A tryptophan on a β-strand, flanked by a helix carrying leucine, cysteine and charged side chains, marked the site on a bacterial acylphosphatase where a 114-residue nanobody (VHH) was modelled. All structures and changes in binding described here came from computation, and none was measured.

Target sequence: MTATWQIVVHGLVQGVGFRAACVVEARRIGLAGWVRNRRDGTVEAIAHGEAEQLLALCEWMRQGPPGAQVSSCDVDRTWVAELPLKGFEQRASI

Starting nanobody: QVQLQESGGGLVQAGGSLRLSCAASGSIGEIKYAGWYRQAPGKQREFVAISSKKVIVYAGSVKGRFTISRDNAKNTVYLQMNSLEPEDTAVYYCNVHVDGQDYWGQGTQVTVSA

Modelled complex:
């Protein structure tokens, strides 16, 4: 069963290559969606796929790339709708 | 082959609590993921909570109110539901993932009255 999750990581997560690494990892797992920085200092991913794939991305995001210090990784929203794109990409910061 | 049996649903007033149980039986290998989903009348089935060995994830609408847990010795998955609201009214389904296969229970009704 597929779902879309909004995943938000807190900590020292911007300026450490998190978004680029997240794109690589999400594509390796086979998820659709995007990742971006937020003005509040967090990194947000919107990801769509099977629960197993989404859990794998969450497990990776709790660790992040070298240099990241993740204090929390939260799934803030979930829904069943598919995303309008087929790949995983980095999006503009907000 | 795995069979799932949910229990613990029922009628409760808003603000109340229920604990759902999902007992797994049969030829059970390691449960890789276990979770709870719900379906309200006229809506699609939606994610409530899922647990793996390393990660627990809740839907935003239930975070802080619901708790998923497991008793691996009994092959049982639980959902503790506190501070229930009328919008939590739904049939709740248990899901486990074992040996690359998803198994589903038949569902248990939870009804929350105002």
């Amino acid at each position: 069963m597929t779902a879309t999750w909004q995943i938000v990581v807190h900590g020292l997560v911007q300026g450490v290559g998190f978004r680029a690494a997240c794109v690589v990892e999400a594509r390796r797992i086979g998820l659709a969606g995007w990742v971006r920085n937020r003005r509040d200092g967090t990194v947000e991913a919107i990801a769509h796929g099977e629960a197993e794939q989404l859990l794998a991305l969450c497990e990776w995001m709790r660790q992040g790339p070298p240099g990241a210090q993740v204090s929390s990784c939260d799934v803030d929203r979930t829904w069943v709708a598919e995303l309008p794109l087929k790949g995983f990409e980095q999006r503009a910061s907000i | 082959q795995v069979q799932l049996q949910e229990s613990g649903g029922g009628l409760v007033q808003a603000g109340g609590s229920l604990r759902l149980s999902c007992a797994a039986s049969g030829s059970i290998g390691e449960i890789k993921y276990a979770g709870w989903y719900r379906q309200a009348p006229g809506k699609q089935r939606e994610f409530v909570a899922i647990s793996s060995k390393k990660v627990i994830v809740y839907a935003g609408s239930v975070k802080g109110r619901f708790t998923i847990s497991r008793d691996n010795a009994k092959n049982t998955v639980y959902l503790q539901m506190n501070s229930l609201e009328p919008e939590d009214t739904a049939v709740y389904y248990c899901n486990v993932h074992v040996d690359g296969q998803d198994y589903w229970g038949q569902g248990t009704q939870v009804t929350v009255s105002a």

Residues were numbered sequentially along each chain, not by an antibody scheme. The nanobody's CDR1 and CDR2 met the target helix at E52, L55 and E59, while CDR2 and framework residues covered the target's strand residues W5, D74, V75 and T78. Other framework residues surrounded target M1. Substitutions were made only in the binder, and each round was compared with the baseline, the best design up to that point.

Round 1 introduced Y33R+V55N+Y58K. Binder Y33, in CDR1, had rested against target E52 and L55; in CDR2, V55 had contacted target L55 and E59, and Y58 had grazed target V75. Predicted binding was much weaker, and the variant could not be placed reliably. Polar groups beside the target's leucine may have been costly, but the three effects could not be separated.

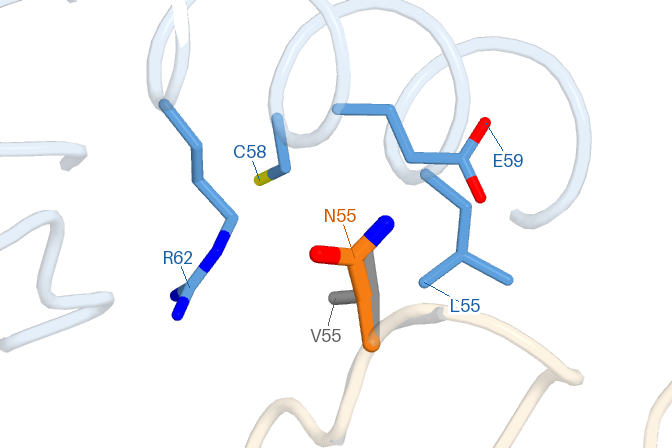
V55N laid onto the earlier design's pose near target L55, C58, E59 and R62, with the old side chain gray, the new one orange and target residues blue. The close-ups each come from a single predicted structure, whose polar contacts are dashed; the text counts only contacts that most of the models share.

Round 2 altered CDR2 with S52G+K54T+V55I. Binder S52 had lightly touched target L55 and E59, K54 had lain against E59, and V55 had met both. The combination was predicted to be severely damaging, and no dependable complex emerged. Glycine may have loosened the loop, and threonine removed a positive charge near a glutamate, though no single substitution could be blamed.

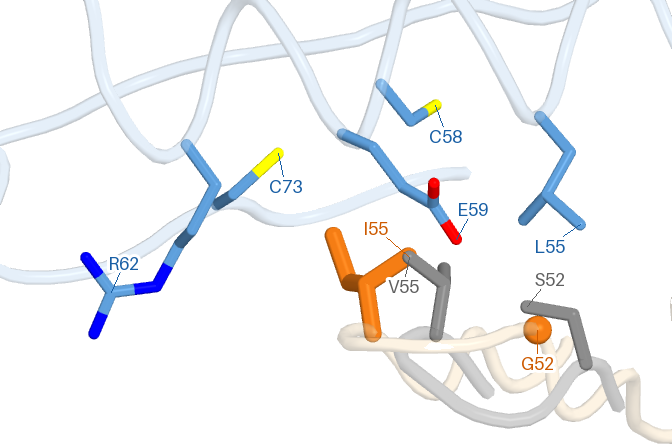
V55I and S52G, shown with target L55, C58, E59, R62 and C73.

In round 3, Y33F removed the hydroxyl from the binder tyrosine that leaned on target E52 and L55. Predicted affinity was lower, and the binding geometry became uncertain. Since the ring was retained, the hydroxyl appeared to matter, perhaps by suiting the polar surroundings of the glutamate, although no hydrogen bond from it had been identified.

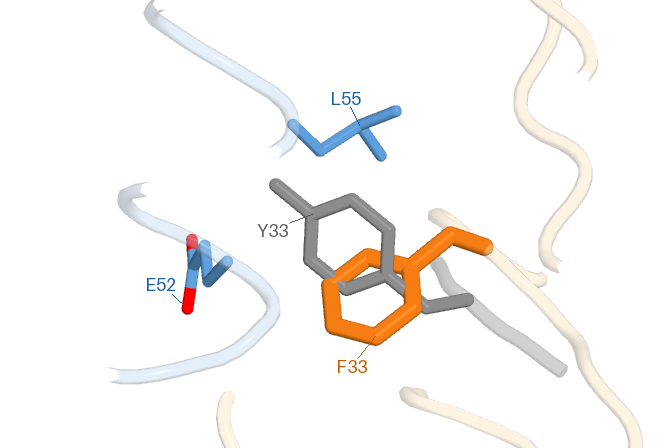
Y33F beside target E52 and L55.

Round 4 made H97Y in CDR3, where the histidine had only brushed target E52. This was predicted to be damaging, and the model did not settle on a pose. The larger ring may have been hard to accommodate, but so slight an original contact explained little.

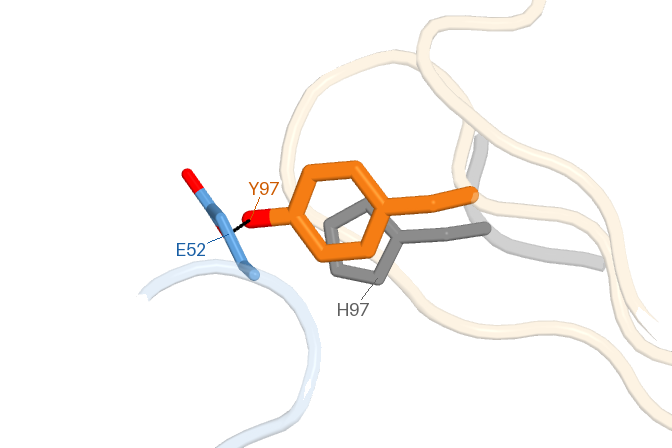
H97Y and target E52.

Round 5 tested S52R, replacing the small CDR2 serine at the margin of target L55 and E59. Predicted affinity fell sharply, leaving no trustworthy structure. Although the nearby glutamates might have seemed to invite a positive charge, arginine was probably too long for this position.

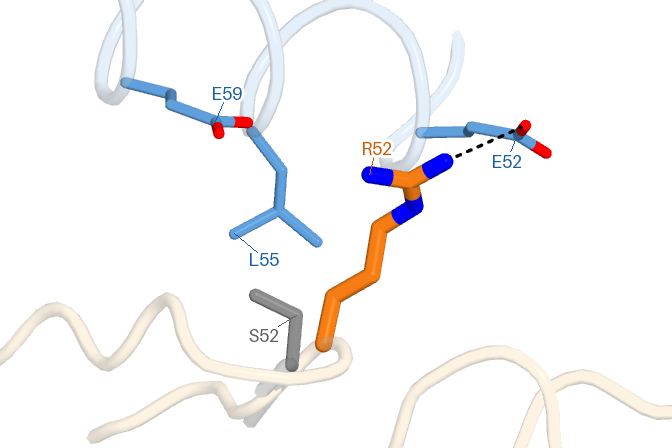
S52R with target E52, L55 and E59.

Round 6 combined V55T+Y58F+A59K in CDR2. Binder V55 had contacted target L55 and E59, while Y58 and A59 had skimmed target V75 and T78, respectively. The set was predicted to be tolerated, with essentially no change, and was not carried forward. Binder T55 kept the leucine contact and hydrogen-bonded to target R62, F58 still grazed V75, and K59 lay loosely by V75 and D76. Binder V57, however, lost its contact with target W5, so gains and losses may have cancelled.

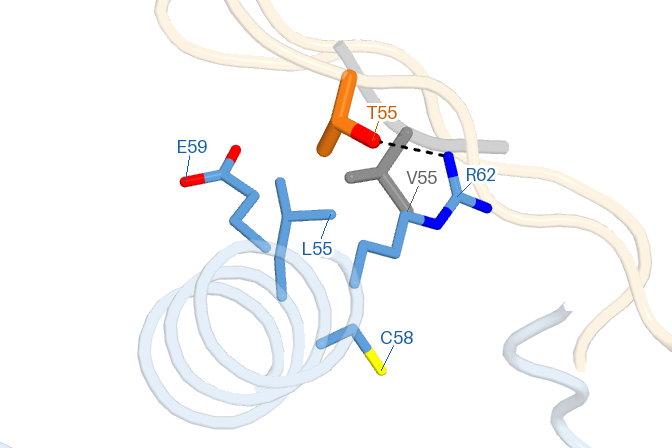
V55T among target L55, C58, E59 and R62.

Round 7 made A59L alone, enlarging the binder alanine that had just reached target T78. Predicted binding was stronger, and the variant became the baseline. The leucine itself made only light contact with target V75 and D76, but binder K32 now met target E52 and binder V57 met target C58. The benefit may therefore have come from a small adjustment in how the whole nanobody sat.

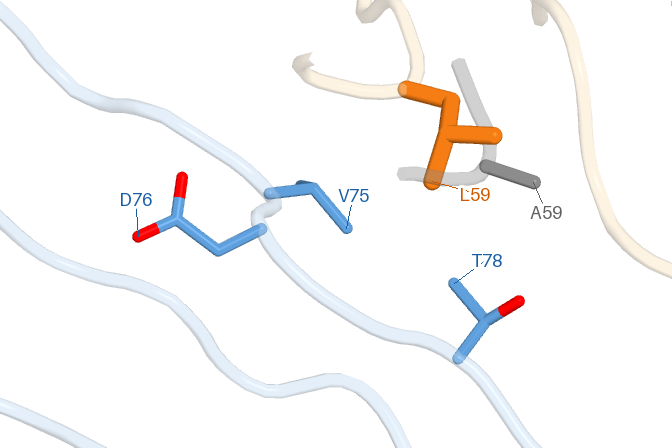
A59L near target V75, D76 and T78.

In round 8, D102Y replaced a CDR3 aspartate that had been in faint contact with target M1. The variant was predicted to bind far more weakly and lacked a credible pose. A small acidic group may have suited the target's amino terminus better than a bulky ring, or may have helped to shape CDR3.

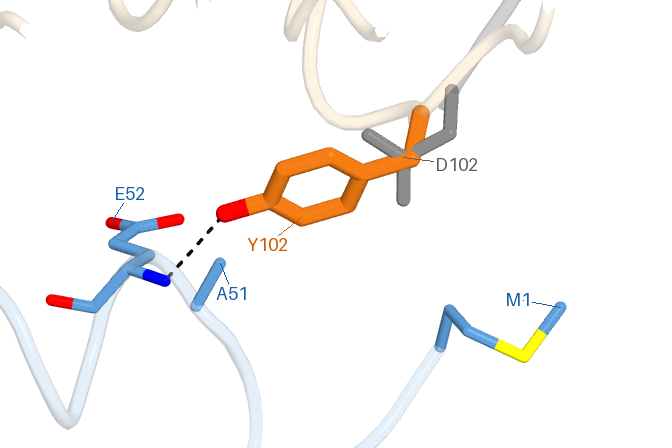
D102Y with target M1, A51 and E52.

Round 9 introduced Y33A at the binder tyrosine, which in the current baseline covered target A51, E52 and L55. Predicted affinity was much lower, with no reliable placement. A methyl group presumably could not replace the broad surface that the ring had laid on the helix.

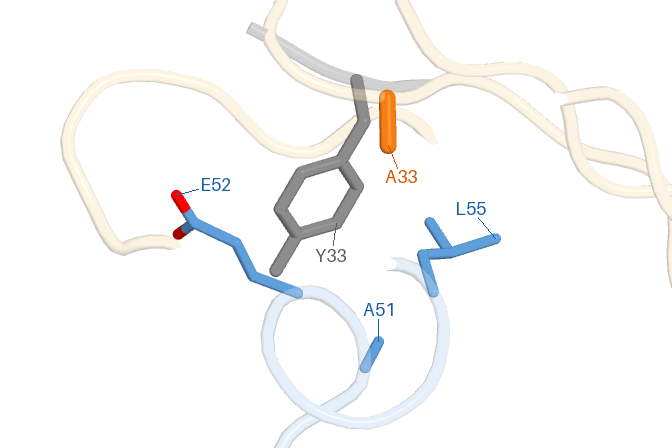
Y33A opposite target A51, E52 and L55.

Round 10 tried Y33E at the same tyrosine, over target A51, E52 and L55. This substitution was predicted to be highly damaging, and the complex was again poorly defined. Glutamate removed the ring and probably brought a like charge close to target E52. Taken together, the variants at this position suggested that both the ring and its hydroxyl contributed.

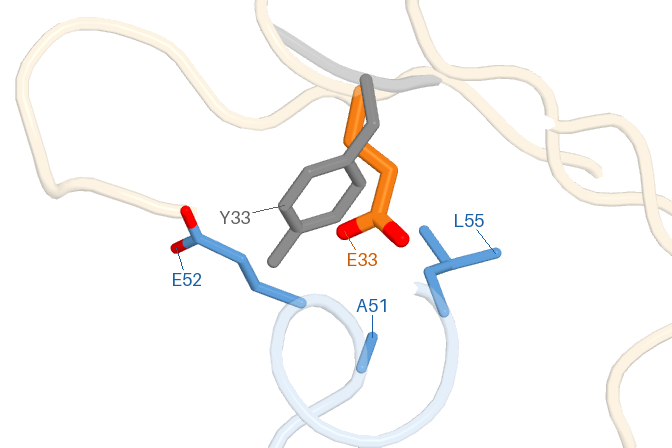
Y33E laid onto the earlier design's pose, with target A51, E52 and L55.

Round 11 made K32Q in CDR1, where the lysine had lain against target E52 and formed a salt bridge with it. Predicted binding was about the same, and the baseline was retained. The glutamine made no persistent contact with the target. The salt bridge thus seemed to add little, as is common for ion pairs exposed to water, and was unlikely to explain the gain from A59L.

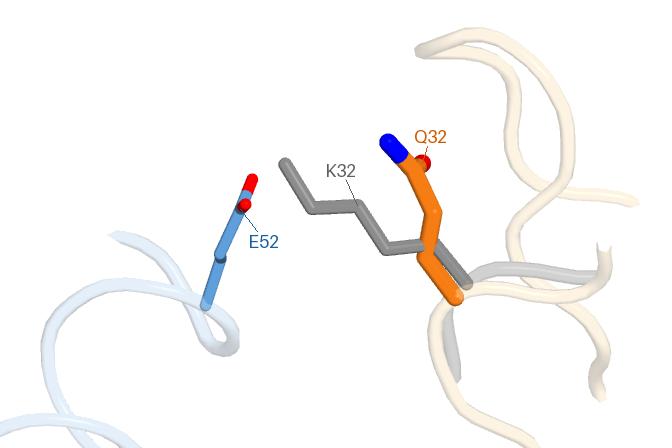
K32Q and target E52.

In round 12, V55I added a carbon to the CDR2 valine, which then touched target L55 and R62. The substitution was predicted to be advantageous and joined A59L in the baseline. Isoleucine spanned target L55, C58, E59 and R62, while binder V57 gave up its contact with C58. The longer branch probably filled more of the nonpolar surface formed by the leucine, the cysteine and the stems of the charged residues. In hindsight, this pointed to S52G or K54T as the likelier liability in round 2.

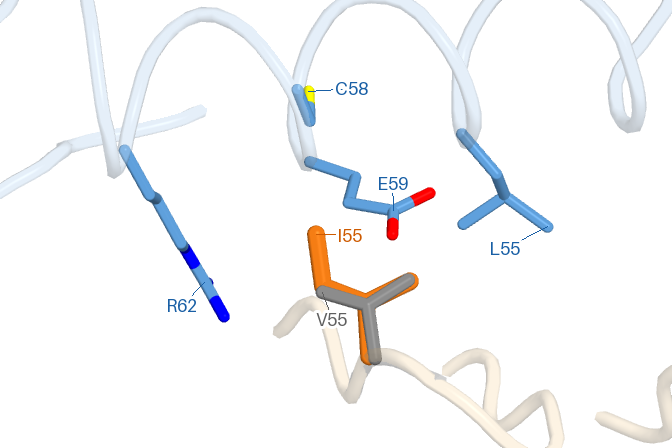
V55I against target L55, C58, E59 and R62.

Round 13 brought I50T+I56F+L59V into CDR2. Binder I50 had contacted target W5 and L55, the backbone of I56 had hydrogen-bonded to target R62, and L59 had skirted target V75, D76 and R77. Predicted affinity dropped steeply, and no convincing pose remained. A smaller, polar threonine between two hydrophobic target residues was a plausible cause, but was not tested alone.

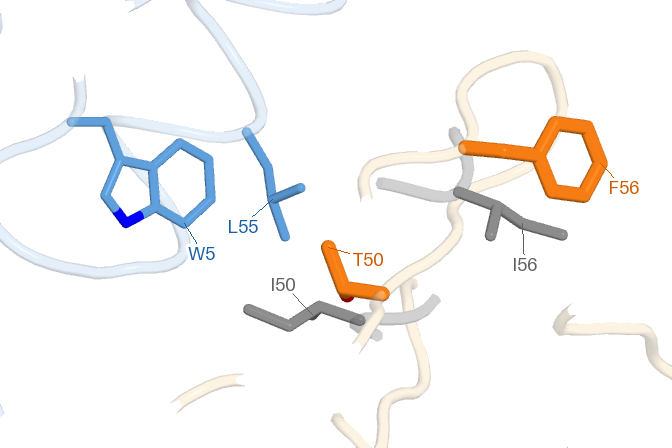
I50T and I56F, shown with target W5 and L55.

Round 14 tested S52N at the binder serine, which by then had no lasting target contact. It was predicted to be tolerated, without clear benefit, and the baseline stood. Asparagine reached target L55 and binder V57 regained target C58, but binder I55 lost its contact with target R62. The position apparently had room for a modest polar side chain, in contrast to arginine.

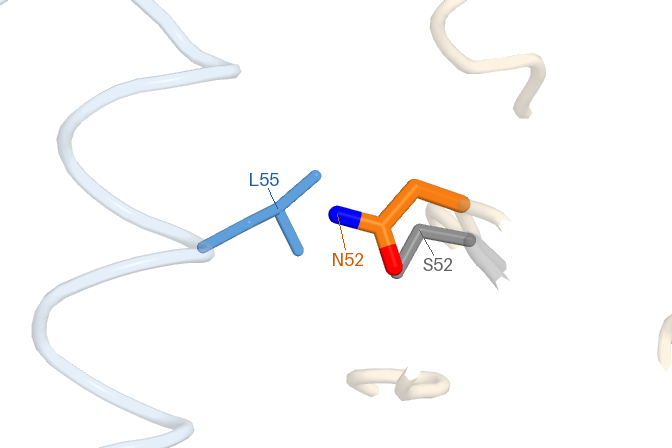
S52N next to target L55.

Round 15 combined I28L+I50L+S52N. Neither binder I28, in CDR1, nor S52 had engaged the target consistently, whereas I50 had lain against target W5 and L55. Predicted affinity was higher, and all three substitutions entered the baseline. Binder L28 remained out of steady contact, N52 grazed target L55, and L50 kept both hydrophobic partners. Because S52N alone had been neutral, a better fit of leucine at position 50 was a reasonable guess, but the contacts did not show one, and an indirect or joint effect remained possible.

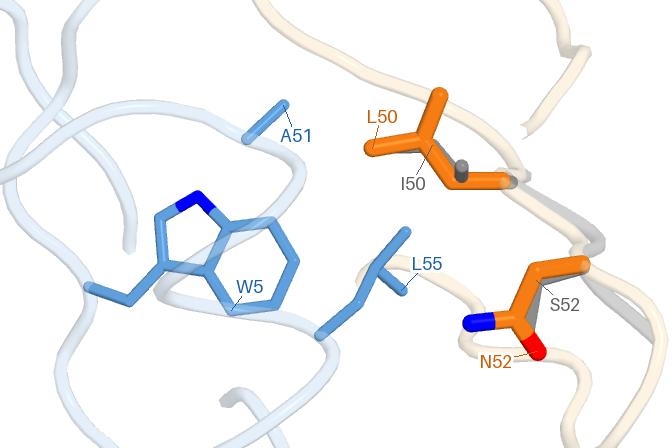
I50L and S52N with target W5, A51 and L55.

Round 16 made K54R, exchanging the CDR2 lysine that contacted target E59 and formed a salt bridge with it. Predicted binding was effectively unchanged, so the lysine was kept. Arginine preserved both the contact and the salt bridge, suggesting that either basic side chain could serve.

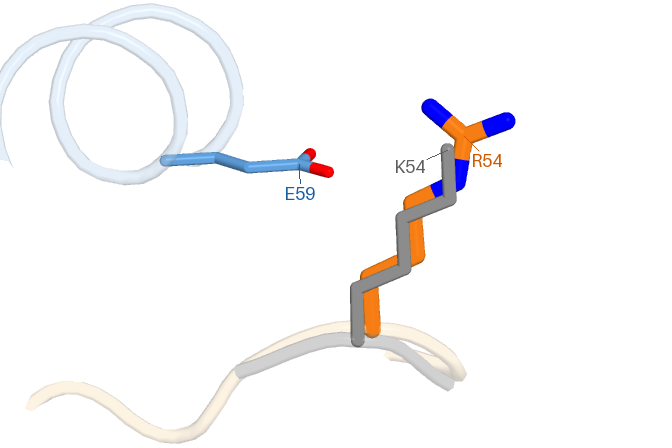
K54R facing target E59.

In round 17, I55F placed a ring where the binder isoleucine had spanned target L55, C58, E59 and R62. Predicted binding was weaker. Phenylalanine touched the same residues and binder N52 moved closer to target L55, but binder Y33 and L50 both lost that leucine, and binder K54 lost its salt bridge to target E59. The ring probably propped the helix away from the neighbouring binder residues.

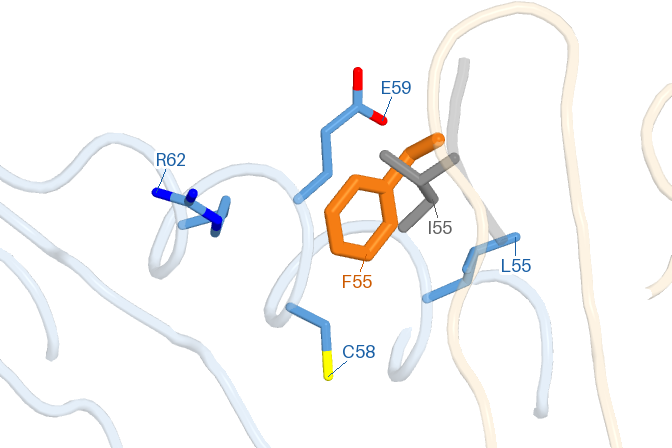
I55F with target L55, C58, E59 and R62.

The best design overall was that of round 15, carrying I28L+I50L+S52N+V55I+A59L. Its predicted binding was much stronger than that of the starting nanobody, and its interface was modelled with confidence.

Final nanobody: QVQLQESGGGLVQAGGSLRLSCAASGSLGEIKYAGWYRQAPGKQREFVALSNKKIIVYLGSVKGRFTISRDNAKNTVYLQMNSLEPEDTAVYYCNVHVDGQDYWGQGTQVTVSA

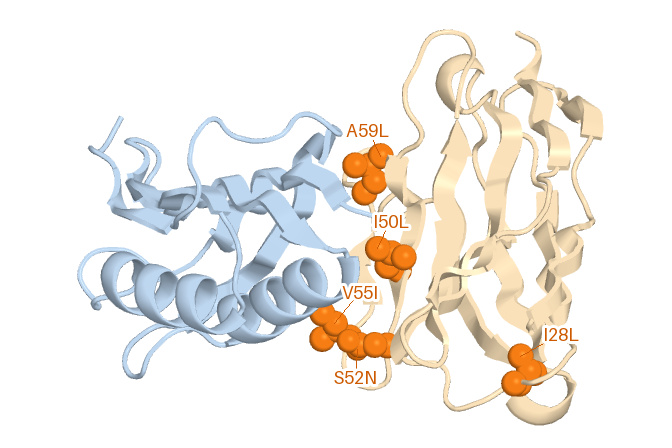
The final complex, with the target pale blue, the binder pale orange and side chains differing from the start as orange spheres.

The predictions favored a binder that closely covered the hydrophobic patch around target W5 and L55. This meant tyrosine at binder position 33 over target A51, E52 and L55, an aliphatic residue such as leucine at 50 between target W5 and L55, and isoleucine at 55 along the helix. Leucine was preferred to alanine at 59, apparently for indirect reasons. Lysine or arginine at 54 paired with target E59, whereas the charge at 32 was dispensable.

Other contacts in the final model were never probed by isolated substitutions. Binder F47 and V57 covered target W5 and V75, the backbones of binder I56 and G60 hydrogen-bonded to target R62 and V75, respectively, and binder K63 paired with target D74. Binder Y37, R45 and W104 enclosed target M1, whose backbone formed a hydrogen bond with binder D102. The predictions argued against replacing binder Y33, even with phenylalanine, and against added bulk in the form of arginine at 52, phenylalanine at 55, or tyrosine at 97 or 102.